Q: The target is a PDZ domain-containing protein from Sphingomonadaceae: MRNGKRTTVTAVVGERPSEDKLAQFGAGPDEDFSQPGDSDSEQAATQDLGLTVQALTPSIVRQLGLPATTRGVVIAAVDQESDAGAKGLRRGDVLISANNKPTTNEAELNAAVREVKQSGRSAILLQVLRRGQQPAFIPIRLRDK

The starting minibinder is: SSSIDEYLAQFAEQLERAVEEMLEDGFDPEEIIDFVIDAVKEIFKRFGDEDVRRYLKEFLRKMIKKIRAR

Computed backbone of the complex, before any changes:
């Protein structure tokens, strides 16, 4: 039952469509030119995720007991009816990335949410840091689906 | 060095947990695969080392097989 595979790697199973997706890793750089922060840009996380965030200042980092090098935005409020609320996000959690891009301020978070919504995806992947825990990826469903 | 290996192991563990959560939360398998691809793609951009890239390609292939095997 062996011997069907010669010349090249096993083409029987794992040769699948993933190869086309893997080719994306050679893609060129993105153009990262966004407009100045507008009110539309500022509302995406609230509207689509039910999250209110604020700046993660050095003082807040110390109060939360996080490493001084921590960068991100801190959750100030969570809508109880949102997926974020159902999945246990809460005030004091730090969002260190969204859609696999660092979120060092609210504008970056809002831009990531907008990008995901425009792509037609149903959720955004947040990377969340809470005191005393390792960072975790948490998928949060967009409520405007 | 070993700090990169540690970083990759932690990344893989975090992403595998997220995949398991997405499967239990009823996400479409192809949507989960897209999440995994996007996450791996960003690590690819940060580390140009060929050993890191090879590790990430193997990890991605394994995850896709796992997700589709359900």
């Amino acid at each position: 039952m062996r011997n069907g595979k010669r010349t090249t790697v096993t083409a029987v199973v794992g040769e699948r469509p993933s190869e086309d997706k893997l080719a994306q890793f050679g893609a060129g750089p993105d153009e990262d030119f966004s407009q100045p922060g507008d009110s539309d840009s500022e509302q995406a996380a609230t509207q689509d995720l039910g999250l209110t965030v604020q700046a993660l200042t050095p003082s807040i980092v110390r109060q939360l007991g996080l490493p001084a090098t921590t960068r991100g935005v801190v959750i100030a409020a969570v809508d109880q009816e949102s997926d974020a609320g159902a999945k246990g996000l809460r005030r004091g959690d730090v969002l260190i990335s969204a859609n696999n891009k660092p979120t060092t301020n609210e504008a970056e978070l809002n831009a990531a949410v907008r990008e995901v919504k425009q792509s037609g995806r149903s959720a955004i992947l947040l990377q969340v840091l809470r005191r005393g825990q390792q960072p975790a990826f948490i998928p949060i469903r967009l409520r405007d689906k | 060095s070993s700090s990169i290996d540690e970083y990759l192991a932690q990344f893989a563990e975090q992403l595998e947990r997220a995949v398991e959560e997405m499967l239990e939360d009823g996400f479409d398998p192809e949507e989960i695969i897209d999440f995994v691809i996007d996450a791996v793609k960003e690590i690819f951009k940060r580390f140009g080392d060929e050993d890191v890239r090879r590790y990430l390609k193997e990890f991605l292939r394994k995850m896709i097989k796992k997700i589709r095997a359900r």

A: All structures and binding outcomes here are computed, and none has been tested experimentally.

Q: Characterise the predicted outcome of the binder mutations Phe27Tyr and Glu31Leu.

A: Improved binding, so this becomes the reference. In the binder's loop, Phe27 lay against target Ala123 and Arg141. Tyrosine, with its added hydroxyl, hydrogen-bonds to target Lys87 and the Pro139 backbone while resting on Pro139 and Arg141. In helix 2, Leu31 trades glutamate's hydrogen bonds to target Ser122 for packing on Arg121. The pose shifts, and binder Gln14 loses its hydrogen bond to target Gln127. Either mutation could explain the gain.

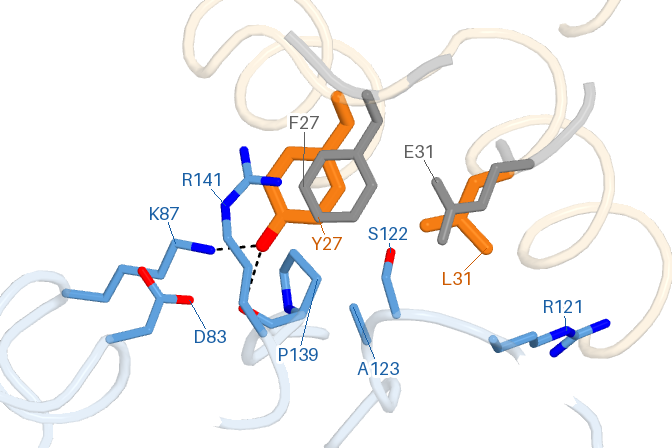
Phe27Tyr and Glu31Leu near target Lys87, Arg121, Ser122 and Pro139, with old side chains gray, new ones orange and target residues blue. Dashes in these pictures mark polar contacts in a single prediction; the description keeps to bonds found in a majority of the models.

Q: Is the Glu21Leu, Phe35Ile variant predicted to be a poorer binder than the reference?

A: No, a better one, and it becomes the reference. In helix 1, Glu21 had no steady contact, while leucine grazes target Phe137 and Pro139. In helix 2, Ile35 keeps phenylalanine's contacts with target Ala123 and Leu125, exchanging Ile124 for Arg121. Binder Gln14 regains its bond, Ala39 forms a backbone hydrogen bond with target Asn100, and Glu42 reaches target Lys101. The smaller Ile35 may let the helix settle, though its effect isn't isolated.

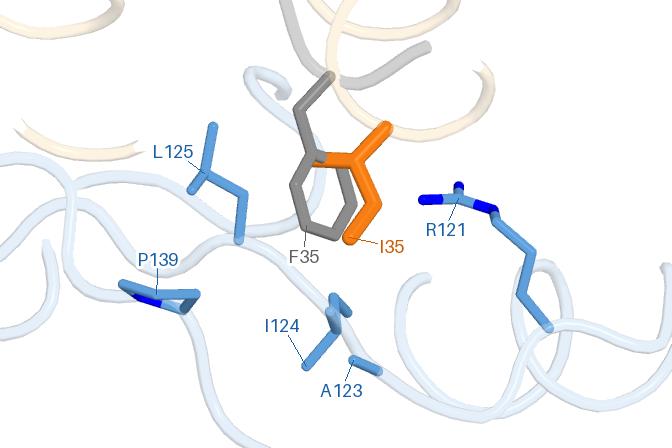
Phe35Ile beside target Arg121, Ala123, Ile124 and Leu125.

Q: Do Leu15Lys and Asp38Gln strengthen or weaken the modelled complex?

A: They weaken it greatly. Lys15 still touches target Phe137, as leucine did, and adds a hydrogen bond to Asn100, but it brings charge to a hydrophobic contact. Neighbouring binder residues Phe11 and Gln14 lose contacts. Gln38 also turns aspartate's salt bridge with target Arg121 into mere packing.

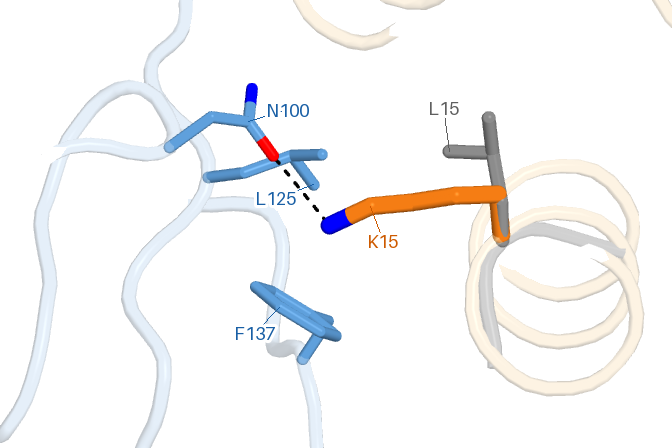
Leu15Lys near target Asn100, Leu125 and Phe137.

Q: I'm tempted to drop Leu15Arg with Arg46Val. Would I miss a better binder?

A: No, drop it; predicted binding declines sharply. Position 46 makes no steady contact either way. Arg15, like lysine, bonds to target Asn100, while binder Phe11 leaves target Phe137 and Gln14 loses its hydrogen bonds. Together, these two steps suggest that positive charge suits position 15 poorly.

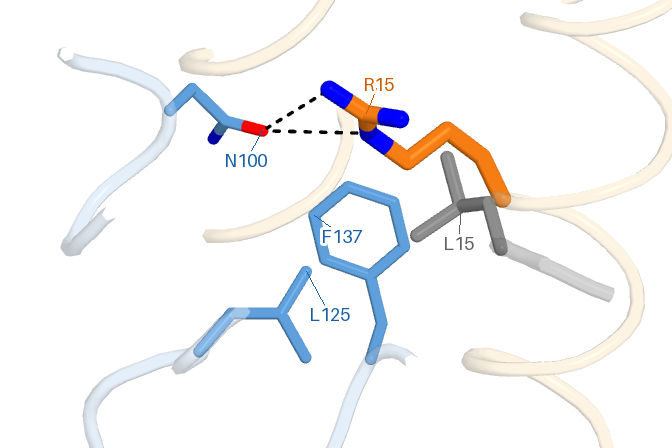
Leu15Arg near target Asn100, Leu125 and Phe137.

Q: What is the predicted outcome of Gln14Met and Asp34Glu?

A: Essentially unchanged binding, so the reference stays. Met14 replaces hydrogen bonds to target Gln127 and the Pro135 backbone with packing across Gln127, Pro135, Ala136 and Phe137. The longer Glu34 forms a salt bridge with target Arg121, which aspartate only brushed. Other helix 2 contacts disappear, so gains and losses may cancel.

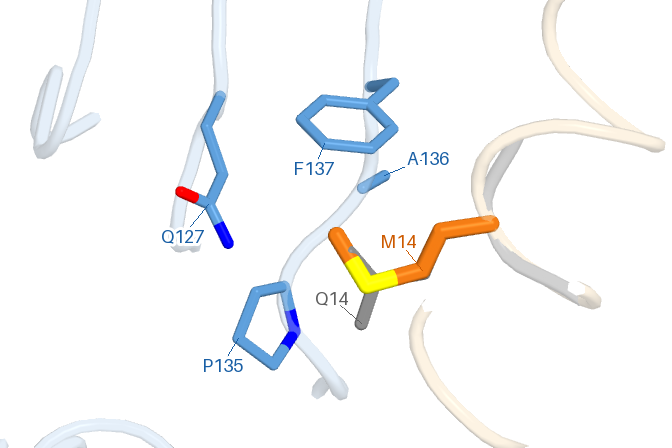
Gln14Met beside target Gln127, Pro135, Ala136 and Phe137.

Q: Is Gly26Asp with Tyr27Trp expected to bind more poorly?

A: No, about equally, and it isn't carried forward. Trp27 keeps the packing on target Ala123, Pro139 and Arg141 without tyrosine's bond to Lys87. Asp26 loses glycine's faint contact with target Arg141. Binder Asp25 loses its salt bridge with target Lys87 but escapes the like-charged Asp83, which may compensate.

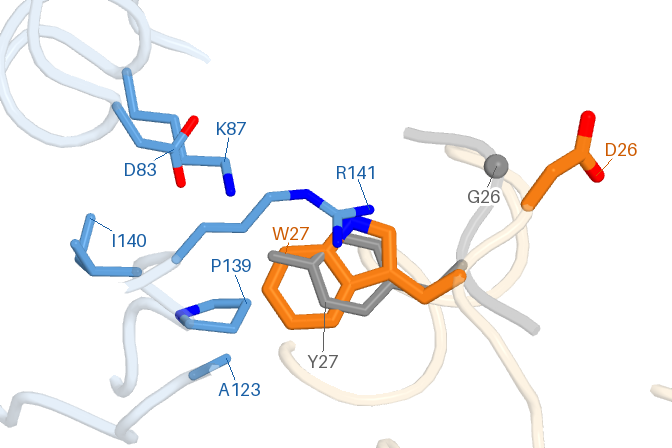
Tyr27Trp and Gly26Asp near target Lys87, Pro139 and Arg141.

Q: Do Ile35Pro and Arg46Glu strengthen or weaken the predicted complex?

A: They weaken it severely, leaving no reliable pose. Arg46 had no steady contact, whereas Ile35 sat on target Arg121, Ala123 and Leu125. Proline lacks a backbone NH and probably disrupts helix 2 there.

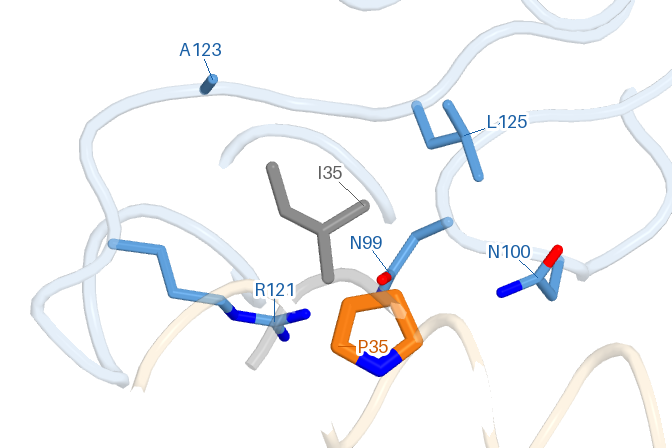
Ile35Pro near target Arg121, Ala123 and Leu125.

Q: Would dropping Leu31Tyr with Ala39Asp mean missing a better binder?

A: No, predicted binding falls steeply, and the binder can't be placed with confidence. Tyrosine might crowd target Arg121, where leucine rested, or aspartate might force charge into Ala39's close approach to target Asn100.

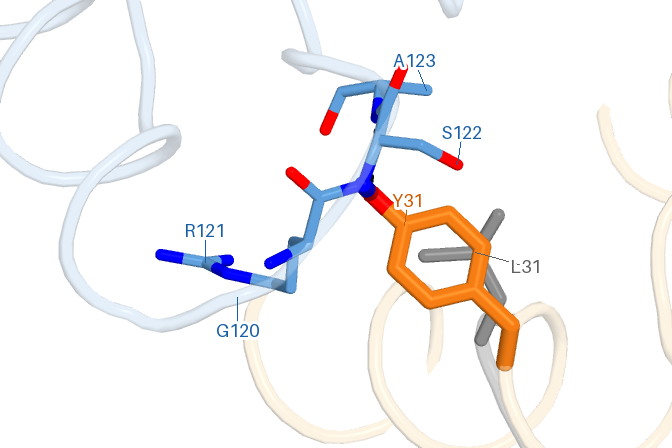
Leu31Tyr near target Arg121, Ser122 and Ala123.

Q: Characterise the computed outcome of Asp25Glu and Ile35Trp.

A: Impaired binding. Glu25, ending helix 1, keeps the salt bridges with target Lys87 and Arg141 but loses the backbone hydrogen bond to Arg141. Trp35 leaves target Arg121, reaches Ile124 and Pro139, and makes a backbone bond with Asn100. Binder Gln14 and Ala39 lose their hydrogen bonds, perhaps displaced by the added bulk.

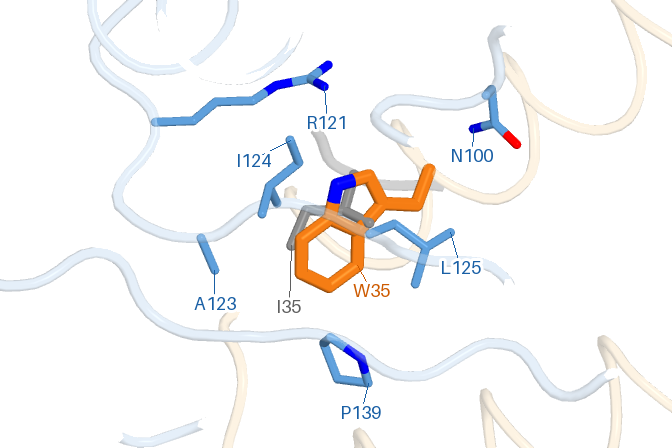
Ile35Trp among target Asn100, Ala123, Ile124, Leu125 and Pro139.

Q: Is Ile35Trp with Ile43Ser a poorer binder in the predictions?

A: Yes, much poorer. Trp35 again spreads over target Ile124 and Pro139, and Ser43 loses isoleucine's light touch on Asn100. Binder Ala39 loses its bond, and Glu42 its salt bridge with target Lys101. Serine may also undermine the binder's own hydrophobic packing.

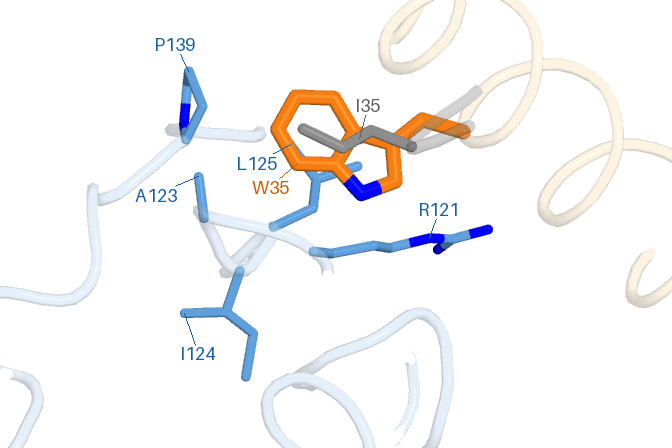
Ile35Trp beside target Ala123, Ile124, Leu125 and Pro139.

Q: Do Glu42Lys and Ile43Met strengthen or weaken the modelled complex?

A: Neither, so the reference holds. Lys42 still lies against target Asn100 and Lys101, without the salt bridge, and Met43 has no steady contact. Binder Ala39 loses its bond, but Lys45 no longer sits near the like-charged target Lys101. The bridge appears dispensable here.

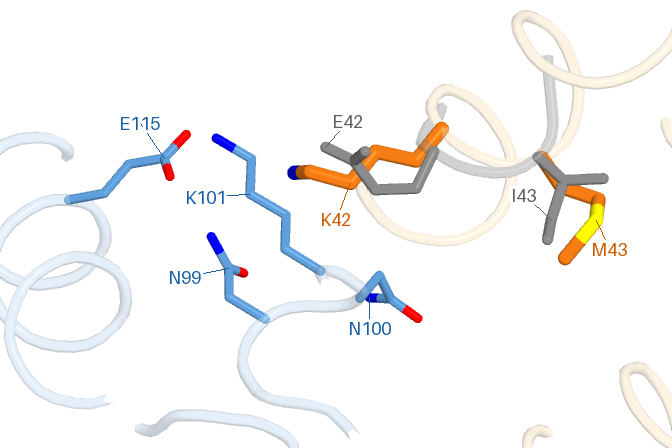
Glu42Lys and Ile43Met near target Asn100 and Lys101.

Q: If I drop Gln14Met with Glu42Trp, do I miss a better binder?

A: No, predicted binding declines. Met14 packs as before, while Trp42 gives up target Lys101 and bonds to the Asn100 backbone. Methionine was tolerated alongside Asp34Glu, so tryptophan is the likelier cause, unless Glu34 was masking a cost.

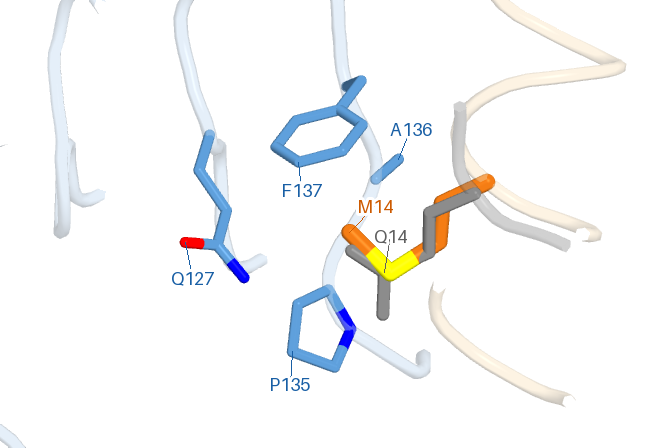
Gln14Met against target Gln127, Pro135, Ala136 and Phe137.

Q: What outcome is predicted for Gln14Ser and Leu21Asn?

A: Impaired binding. Ser14 retains only target Phe137, apparently too short to reach Gln127 and Pro135. The polar Asn21 loses leucine's light contact with target Phe137 and Pro139. Both changes leave this patch less covered.

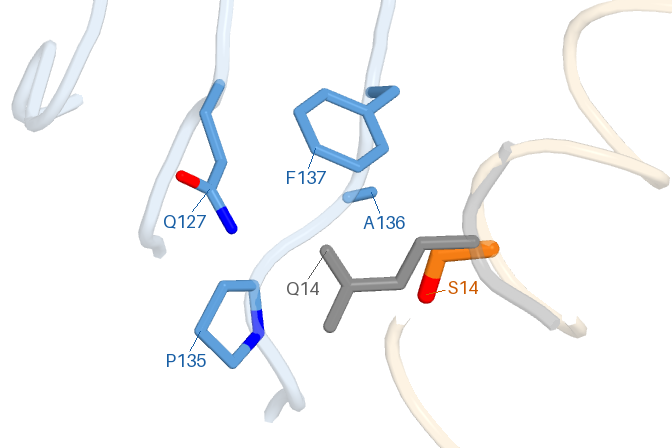
Gln14Ser near target Gln127, Pro135 and Phe137.

Q: Is Gln14Trp with Gly26Ala expected to be a poorer binder?

A: Yes, far poorer. Trp14 touches only target Phe137, and Ala26 loses glycine's slight contact with Arg141. The pose shifts, taking binder Leu15 off target Phe137. The ring may be too bulky, or the loop may need glycine's flexibility, although Asp26 was tolerated alongside Trp27.

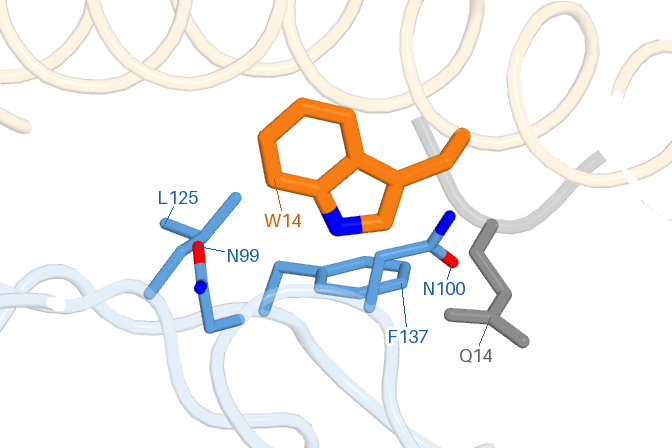
Gln14Trp near target Asn100, Leu125 and Phe137.

Q: Do Leu31Val and Ala39Gly strengthen or weaken the predicted complex?

A: They weaken it. Val31 still meets target Arg121, but Gly39 only skims Asn100, losing the backbone hydrogen bond. Both residues favor a helix less than those they replace, which could loosen helix 2.

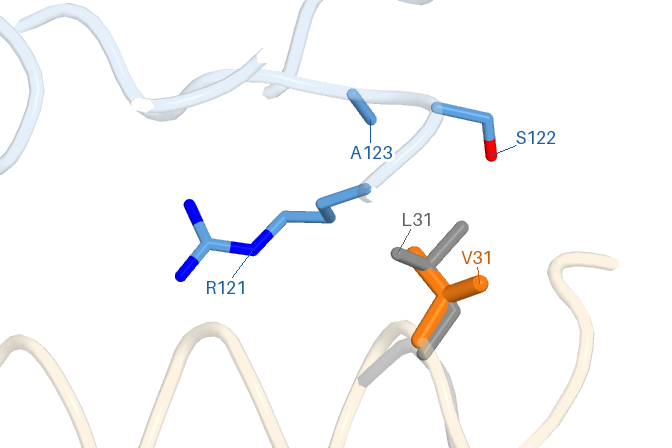
Leu31Val beside target Arg121, Ser122 and Ala123.

Q: I'm tempted to drop Tyr27Thr with Glu42Asp. Would that lose a better binder?

A: No, expected binding is far weaker. Thr27 loses all of tyrosine's contacts with target Lys87, Ala123, Pro139 and Arg141. The shorter Asp42 loses target Lys101 and scarcely reaches Asn100. Phenylalanine, tyrosine and tryptophan all packed at position 27, so the missing ring probably matters.

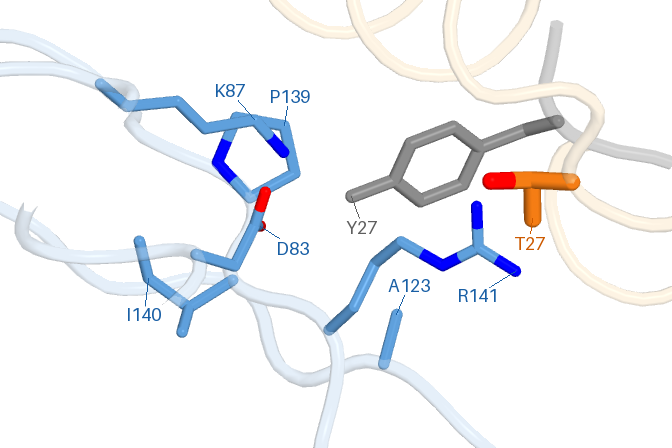
Tyr27Thr near target Lys87, Ala123, Pro139 and Arg141.

Q: Characterise the predicted outcome of Ile35Glu and Glu42Asp.

A: Greatly impaired binding, with no dependable pose. Glu35 would put charge against the nonpolar target Ala123 and Leu125, a plausible cause. However, Asp42 also appeared in the previous step and may contribute.

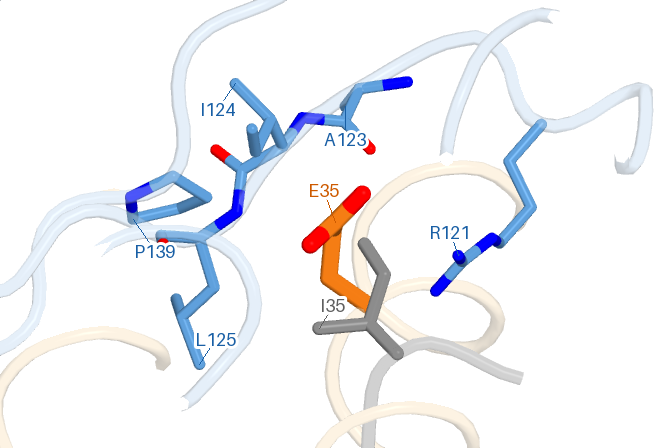
Ile35Glu near target Arg121, Ala123 and Leu125.

Q: Which design is best overall?

A: The reference from step 2, carrying Glu21Leu, Phe27Tyr, Glu31Leu and Phe35Ile. It is predicted to bind far better than the start, with a confidently modelled interface: SSSIDEYLAQFAEQLERAVELMLEDGYDPELIIDIVIDAVKEIFKRFGDEDVRRYLKEFLRKMIKKIRAR

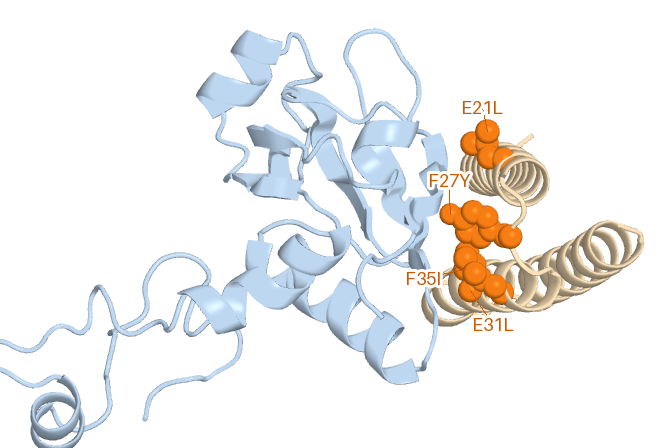
The final complex, with the target pale blue, the binder pale orange and side chains that differ from the start as orange spheres.

Q: What does this target want from a binder?

A: The predictions favor hydrophobic cover for its exposed strands. Binder Phe11, Leu15 and Ala18 meet target Phe137, Met22 meets Pro139, and a medium-sized Ile35 covers Ala123 and Leu125. Leucine suits positions 21 and 31. Position 27 favors an aromatic ring against target Pro139 and Arg141, and position 14 a long, slender glutamine or methionine.

Polar contacts line the edges: binder Asp25 with target Lys87 and Arg141, Asp38 with Arg121, and Ala39 with Asn100. Glutamate or lysine at 42 reaches target Lys101.

The predictions disfavor positive charge at 15, proline, glutamate or tryptophan at 35, serine or tryptophan at 14, threonine at 27, aspartate or glycine at 39, and aspartate or tryptophan at 42. Because mutations came in pairs, each individual preference remains an inference.